The target is LCL3 from Enterospora canceri.

Target sequence: MFMSSIGLVTKVIDGDTIRVKFYKDQTNLKGLTDEIKIRFAGMDTPELNETNGKEPERWAYDAKNFVEKIIGNTNVKVEFLGIDRFNRDIGIIHLINGTDLNQLLIEGGYAKIYKGNNQQYGRKLAEYQEAENRARMKRLRLWQ

Starting minibinder: SDEERRRAIEKEFEELYKKYGGTKYGEVMERLRRLAEEFKKARGDAEKYEEIMEELEKLFQEVPGGDKDQNRIAKFIRKFFFVAQSELEALQ

In silico complex, binder last:
């Protein structure tokens, strides 16, 4: 049993957070909800630090730009996995072709696996661990 | 803990019911109220947890969100689902 919905990505906030308007009519992709903020499950990207006055962490804008390039202003399927302690919706972002964007970010070295209860953050823990291992072995971005 | 998550769901539902029970969302609130009562009774009952989760999934498809009110209700449906799911998984 899964809760998922197709929506339009309306803003990429940073490498692991987006805003989505969901389609009320999932069959015809019509009728958009107000924006819902989605935090990517199972991973962390570097902080932009735009609101606290600190310098952006290395790779923070690269991760954001990677996400923007792939899903900006496009339809995605969000698989809802939970609500975190900050009351944010946590999800896996699936491209229309079925590709798991969360896994792509980890594979590319843009994100590290989030240390937490794997039941709370995704059924994909093993796959994400292997993607992280490959990124580390290739010394990509965060693993340089 | 399970008990803390249950109390949070119960408290949030009381707030939702107070705000939306006498509105056009009243039927949705009544369905949620019945599911919340079933969840209270269902401690350790995997089949009942699955039944509640199936009904919450159906309700989510019927109330996928919309304006702020609809999004708040839809989010509560997801929260409830995940609390039930967590307890079901702990039995396995």
């Amino acid at each position: 049993m899964f809760m998922s919905s197709i929506g339009l990505v309306t803003k990429v906030i940073d490498g692991d957070t987006i805003r989505v308007k969901f389609y009320k009519d999932q069959t015809n992709l019509k009728g958009l909800t107000d924006e819902i903020k989605i935090r990517f499950a199972g991973m962390d990207t570097p902080e932009l630090n735009e609101t606290n006055g600190k310098e952006p962490e290395r790779w923070a804008y690269d991760a954001k730009n990677f996400v923007e390039k792939i899903i900006g202003n496009t339809n995605v399927k969000v698989e809802f996995l939970g609500i975190d302690r900050f009351n944010r919706d946590i999800g896996i972002i699936h491209l229309i072709n079925g590709t798991d964007l969360n896994q792509l970010l980890i594979e590319g070295g843009y994100a590290k696996i989030y240390k937490g209860n794997n039941q709370q953050y995704g059924r994909k823990l093993a796959e994400y661990q292997e993607a992280e291992n490959r990124a580390r072995m290739k010394r990509l971005r965060l693993w340089q | 803990s399970d008990e803390e998550r249950r109390r949070a769901i119960e408290k949030e539902f009381e707030e939702l019911y107070k705000k939306y029970g006498g509105t056009k969302y009243g039927e949705v609130m009544e369905r949620l109220r019945r599911l919340a009562e079933e969840f209270k009774k269902a401690r350790g009952d995997a089949e009942k947890y699955e039944e509640i989760m199936e009904e919450l999934e159906k309700l989510f498809q019927e109330v996928p969100g919309g304006d702020k009110d609809q999004n708040r209700i839809a989010k509560f449906i997801r929260k409830f689902f995940f609390v039930a799911q967590s307890e079901l998984e702990a039995l396995q």

All structures and effects on binding described here are computed predictions, not laboratory measurements.

What does F82L+S86A do in the binder's helix 4? F82 rests against target F80, L81 and G82, while S86 has no lasting partner.

Prediction: The pair is strongly disfavored by the calculation. L82 keeps target L81 and G82 but loses F80, and A86 remains unengaged. Neither substitution can be blamed individually.

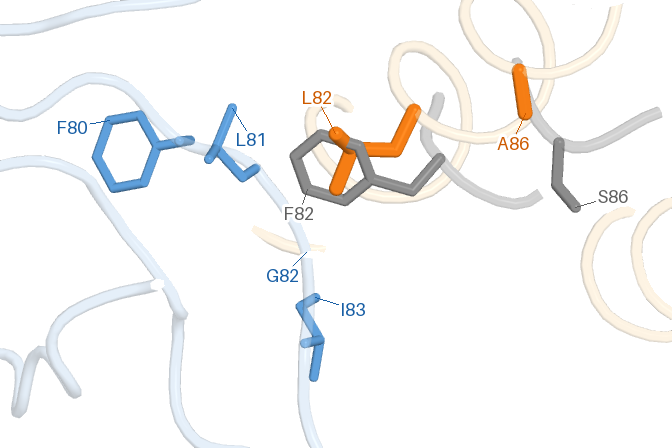
F82L+S86A beside target F80, L81, G82 and I83, with old side chains gray, new ones orange and target residues blue. Here and below, any dashes link polar atoms that lie close in one sampled model; some don't hold up in repeat predictions, and the text doesn't count them.

How does Q70W+A84V fare, also in helix 4? Q70 grazes target K24, and A84 makes no consistent contact.

Prediction: The calculation favors it, and it becomes the working design. Neither new side chain settles against the target, so contacts do not explain the gain.

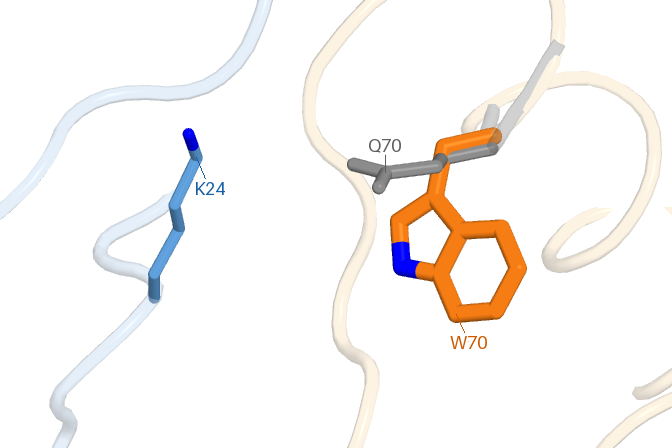
Q70W near target K24.

What follows from G66N+K75N+R78F? Loop residue G66 shares a backbone hydrogen bond with target D34. In helix 4, K75 lies against target I83 and N87, bonding to the latter's backbone, while R78 meets M3 and F80 and forms a salt bridge with D89.

Prediction: This step is heavily disfavored, with no reliable placement of the binder. Phenylalanine cannot supply the salt bridge, which may contribute.

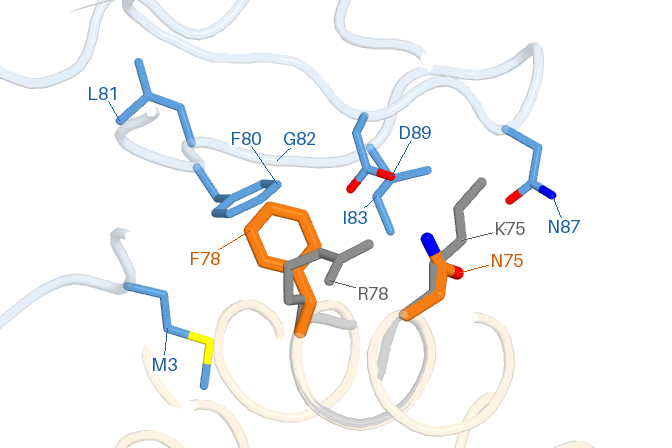
R78F and K75N laid onto the earlier pose, near target F80, I83, N87 and D89.

What about F60Y+F81I? F60, in helix 3, touches target M3, S5 and F80; F81, in helix 4, covers target M1 and M3.

Prediction: The calculation strongly disfavors it. The binder shifts, leaving Y60 with target M3 and I81 with F2, and G66 loses its bond to target D34. Branched isoleucine may fit poorly where the ring sat.

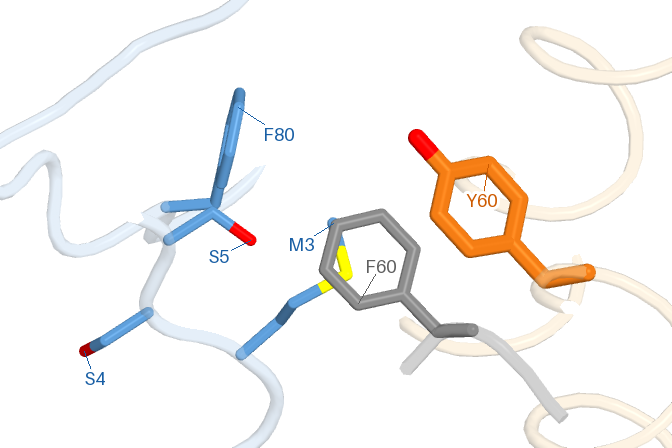
F60Y beside target M3, S5 and F80.

How does E54I+F60R+F81S compare? E54, in helix 3, leans on target M1, and both phenylalanines touch target M3.

Prediction: It is sharply disfavored, and the binding position becomes uncertain. Polar replacements for the rings probably deprive M3 of hydrophobic cover.

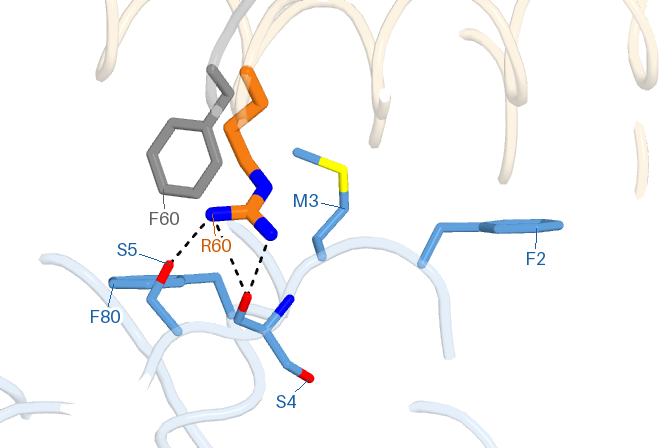
F60R near target M3, S5 and F80.

What happens with W70R+F82L+Q85R in helix 4? W70 has no regular partner, F82 meets target F80, L81 and G82, and Q85 brushes target M1.

Prediction: The calculation favors the set, which joins the working design. R70 touches target T33, despite the like charge of K24 nearby. L82 meets target F2, L81 and G82, while R85 contacts F2 and bonds to M1's backbone. Binder V63 gains a backbone bond to target K24. Better coverage of F2 may help, and leucine at 82 evidently can be accommodated.

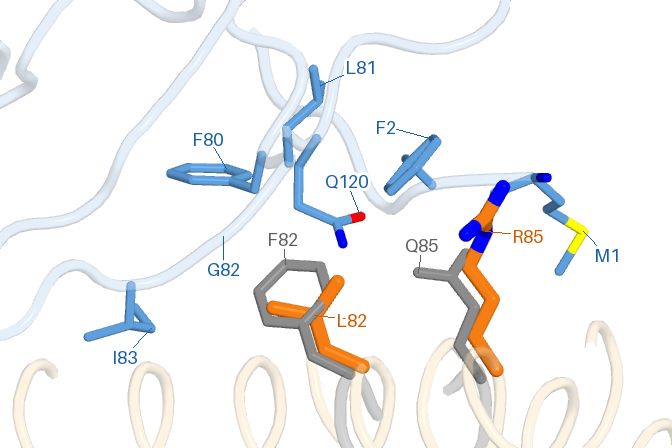
F82L and Q85R beside target M1, F2, L81 and G82.

What is expected of D67N+R78W+F81I? Loop residue D67 skims target D34, R78 engages target F80 and D89, and F81 now spans target M1, F2 and M3.

Prediction: The calculation strongly disfavors it and finds no dependable arrangement. Giving up both the salt bridge and F81's ring is a plausible cause.

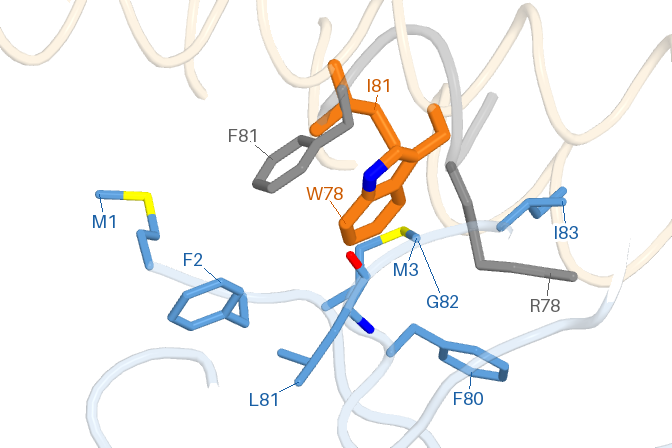
R78W and F81I near target M1, F2, M3 and F80.

Where does L56Y+F60T+K68M lead? In helix 3, L56 grazes target M3 and F60 presses against it. K68, in helix 4, has a backbone bond to target D34.

Prediction: This step is disfavored. M68 keeps the bond, but Y56 and T60 only brush target M3. Threonine may be too short to replace the ring.

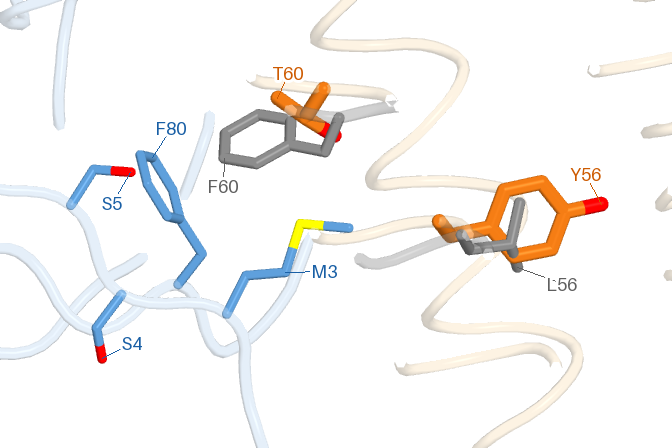
F60T and L56Y near target M3, S5 and F80.

How does F60H+D67H+F81R fare? Both phenylalanines contact target M3, and D67 lightly touches target D34.

Prediction: Strongly disfavored by the calculation, the variant has no trustworthy placement. More polar side chains again seem ill suited to the target's hydrophobic N-terminus.

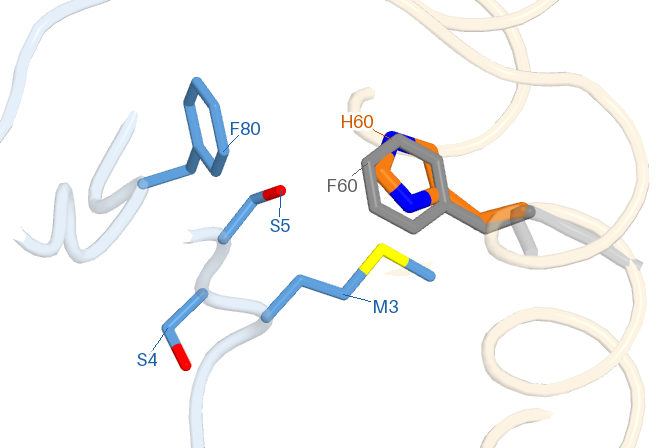
F60H laid onto the earlier pose, beside target M3, S5 and F80.

What does N71I+F81S+L82I do in helix 4? N71 bonds to target D34's backbone and touches I36. F81 covers target M1 through M3, and L82 meets F2, L81 and G82.

Prediction: It is disfavored by a wide margin. I71 touches target D34 and I36 without the bond, S81 retains only M3, and I82 loses F2. The missing bond and reduced hydrophobic contact may both matter.

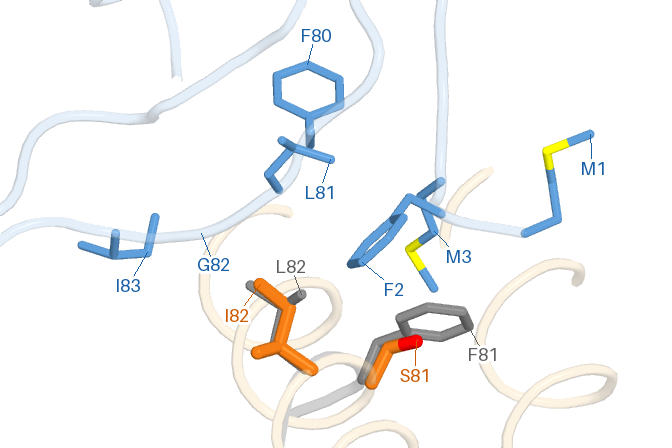
L82I and F81S near target F2, M3, L81 and G82.

And D67L+I77M+L82S? D67 grazes target D34, I77 in helix 4 grazes target M3, and L82 sits against target F2, L81 and G82.

Prediction: The calculation heavily disfavors it. L67 and M77 remain marginal, while S82 merely skims target L81 and G82. Small, polar serine probably leaves this surface underfilled.

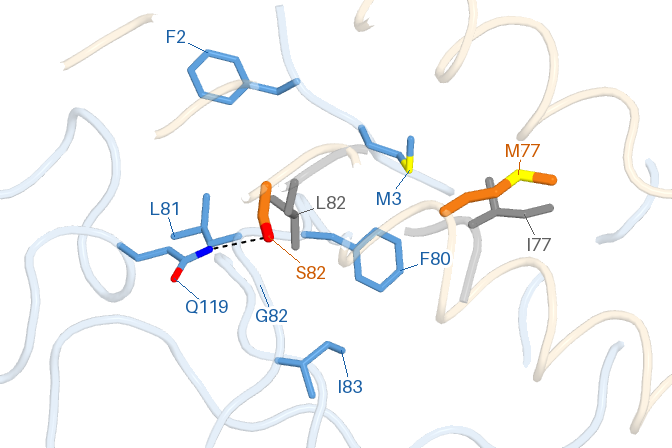
L82S and I77M near target F2, M3, L81 and G82.

What comes of E57N+N71F+R85Q? E57, in helix 3, contacts target M1 and M3. N71 bonds to target D34's backbone, and R85 engages target M1 and F2.

Prediction: The set is strongly disfavored. The binder moves: N57 touches target M3 and bonds to S4's backbone, F71 meets I83, and Q85 keeps the M1 bond. The binder's loop loses its bonds to target K24 and D34, perhaps because phenylalanine cannot anchor it as asparagine does.

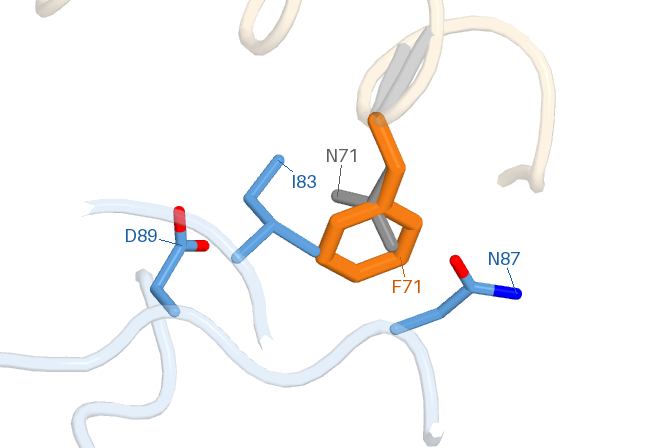
N71F with the old binder laid onto the new pose, near target I83, N87 and D89.

What is the effect of K75A+R78M? K75 engages target I83 and N87, and R78 engages target F80 and D89.

Prediction: The calculation sharply disfavors it and cannot place the binder with confidence. Methionine is long but uncharged, and alanine has little reach, suggesting that the salt bridge, the lysine's contacts or both are important.

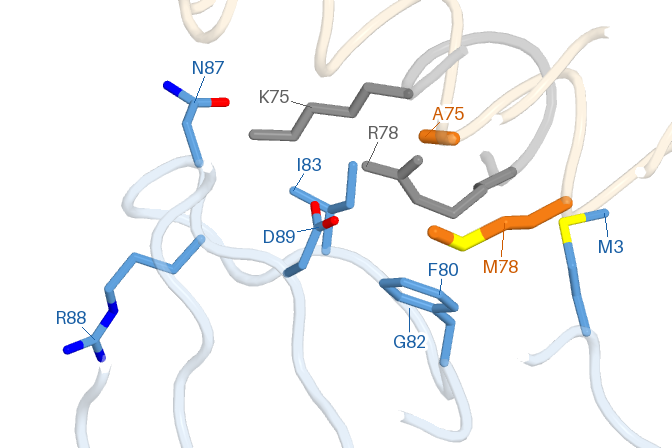
R78M and K75A near target F80, I83, N87 and D89.

How about F60Y+G66K+L82Y? F60 contacts target M3, G66 bonds to target D34's backbone, and L82 meets target F2, L81 and G82.

Prediction: The calculation is essentially indifferent, so the working design stays. Y60 keeps target M3, K66 preserves the bond and adds K24, G31 and L32, and Y82 trades F2 for I83. Tyrosine appears tolerable at both sites, pointing toward F81I in the earlier F60Y+F81I loss.

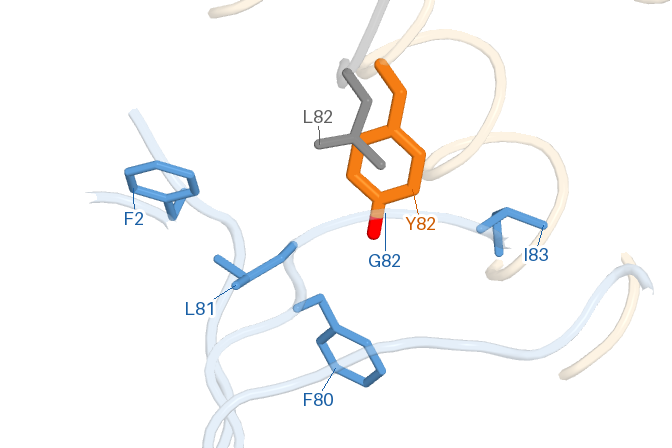
L82Y beside target F2, L81, G82 and I83.

What follows from V63Y+G65E+R85V? Loop residues V63 and G65 make backbone bonds to target K24, while R85 bonds to target M1 and touches F2.

Prediction: It is heavily disfavored, with no convincing binding position. Replacing glycine may strain the loop, and valine lacks arginine's reach.

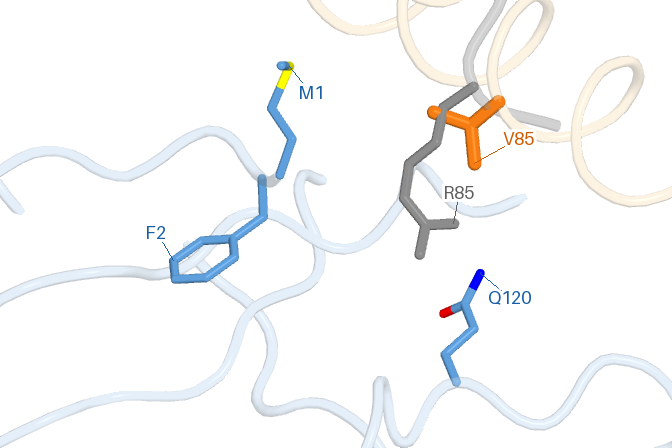
R85V near target M1, F2 and Q120.

How does M53Y+G65L+R70G compare? M53, in helix 3, brushes target M1, G65 bonds to target K24, and R70 lies by target T33 and K24.

Prediction: The calculation strongly disfavors it, again leaving placement uncertain. The loop may need glycine at 65, though removing R70's side chain could also contribute.

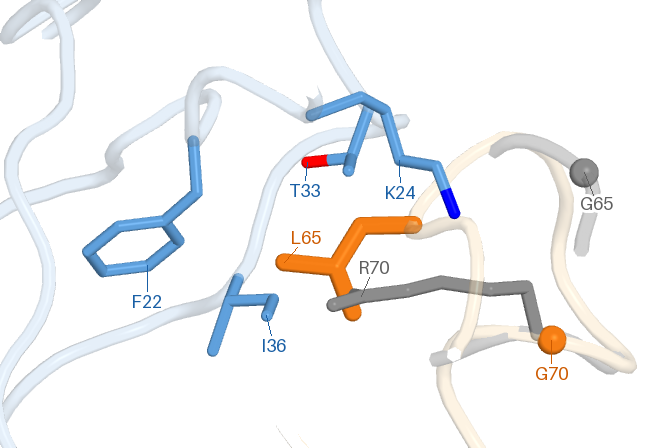
G65L and R70G laid onto the earlier pose, near target K24, T33 and I36.

What does D67R+F81W do? D67 skims target D34, and F81 covers target M1, F2 and M3.

Prediction: The pair is strongly disfavored. R67 touches target D34 and gains a backbone bond to it, but W81 loses M1, and binder V63 and G66 lose their bonds. The larger ring or a rearranged loop could be responsible.

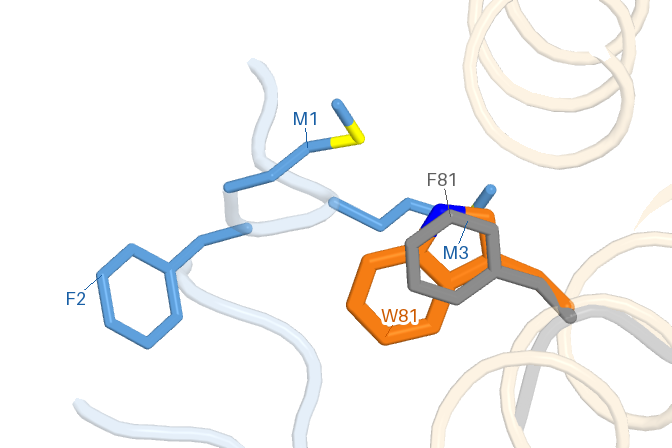
F81W beside target M1, F2 and M3.

The best design carries Q70R+F82L+A84V+Q85R relative to the start. The calculation strongly favors it over that start and models its interface confidently.

Final sequence: SDEERRRAIEKEFEELYKKYGGTKYGEVMERLRRLAEEFKKARGDAEKYEEIMEELEKLFQEVPGGDKDRNRIAKFIRKFFLVVRSELEALQ

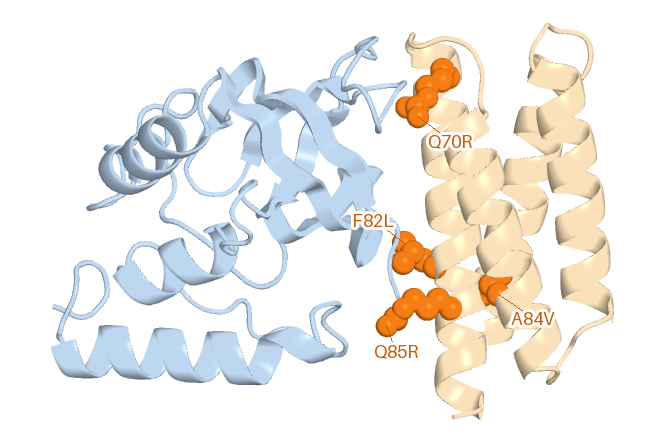
The final complex, with the target pale blue, the binder pale orange and side chains that differ from the start as orange spheres.

Since substitutions come in groups, individual preferences are inferences. The predictions favor hydrophobic cover for target M1, F2 and M3, with phenylalanine at binder position 81 and phenylalanine or tyrosine at 60, supported by E57 and R85. Against target L81 and G82, position 82 accommodates leucine or an aromatic ring. They also favor long, positive side chains along helix 4: R78 pairs with target D89, while K75 and the untested K79 reach target I83 and N87. Near target K24 and D34, they favor keeping the backbone bonds of binder V63, G65, G66 and K68, with glycine at 65 and asparagine at 71.

The calculation disfavors combinations that replace F81, put small or charged residues at 60, place serine or isoleucine at 82, make 71 hydrophobic, replace G65 or remove the charge at 78.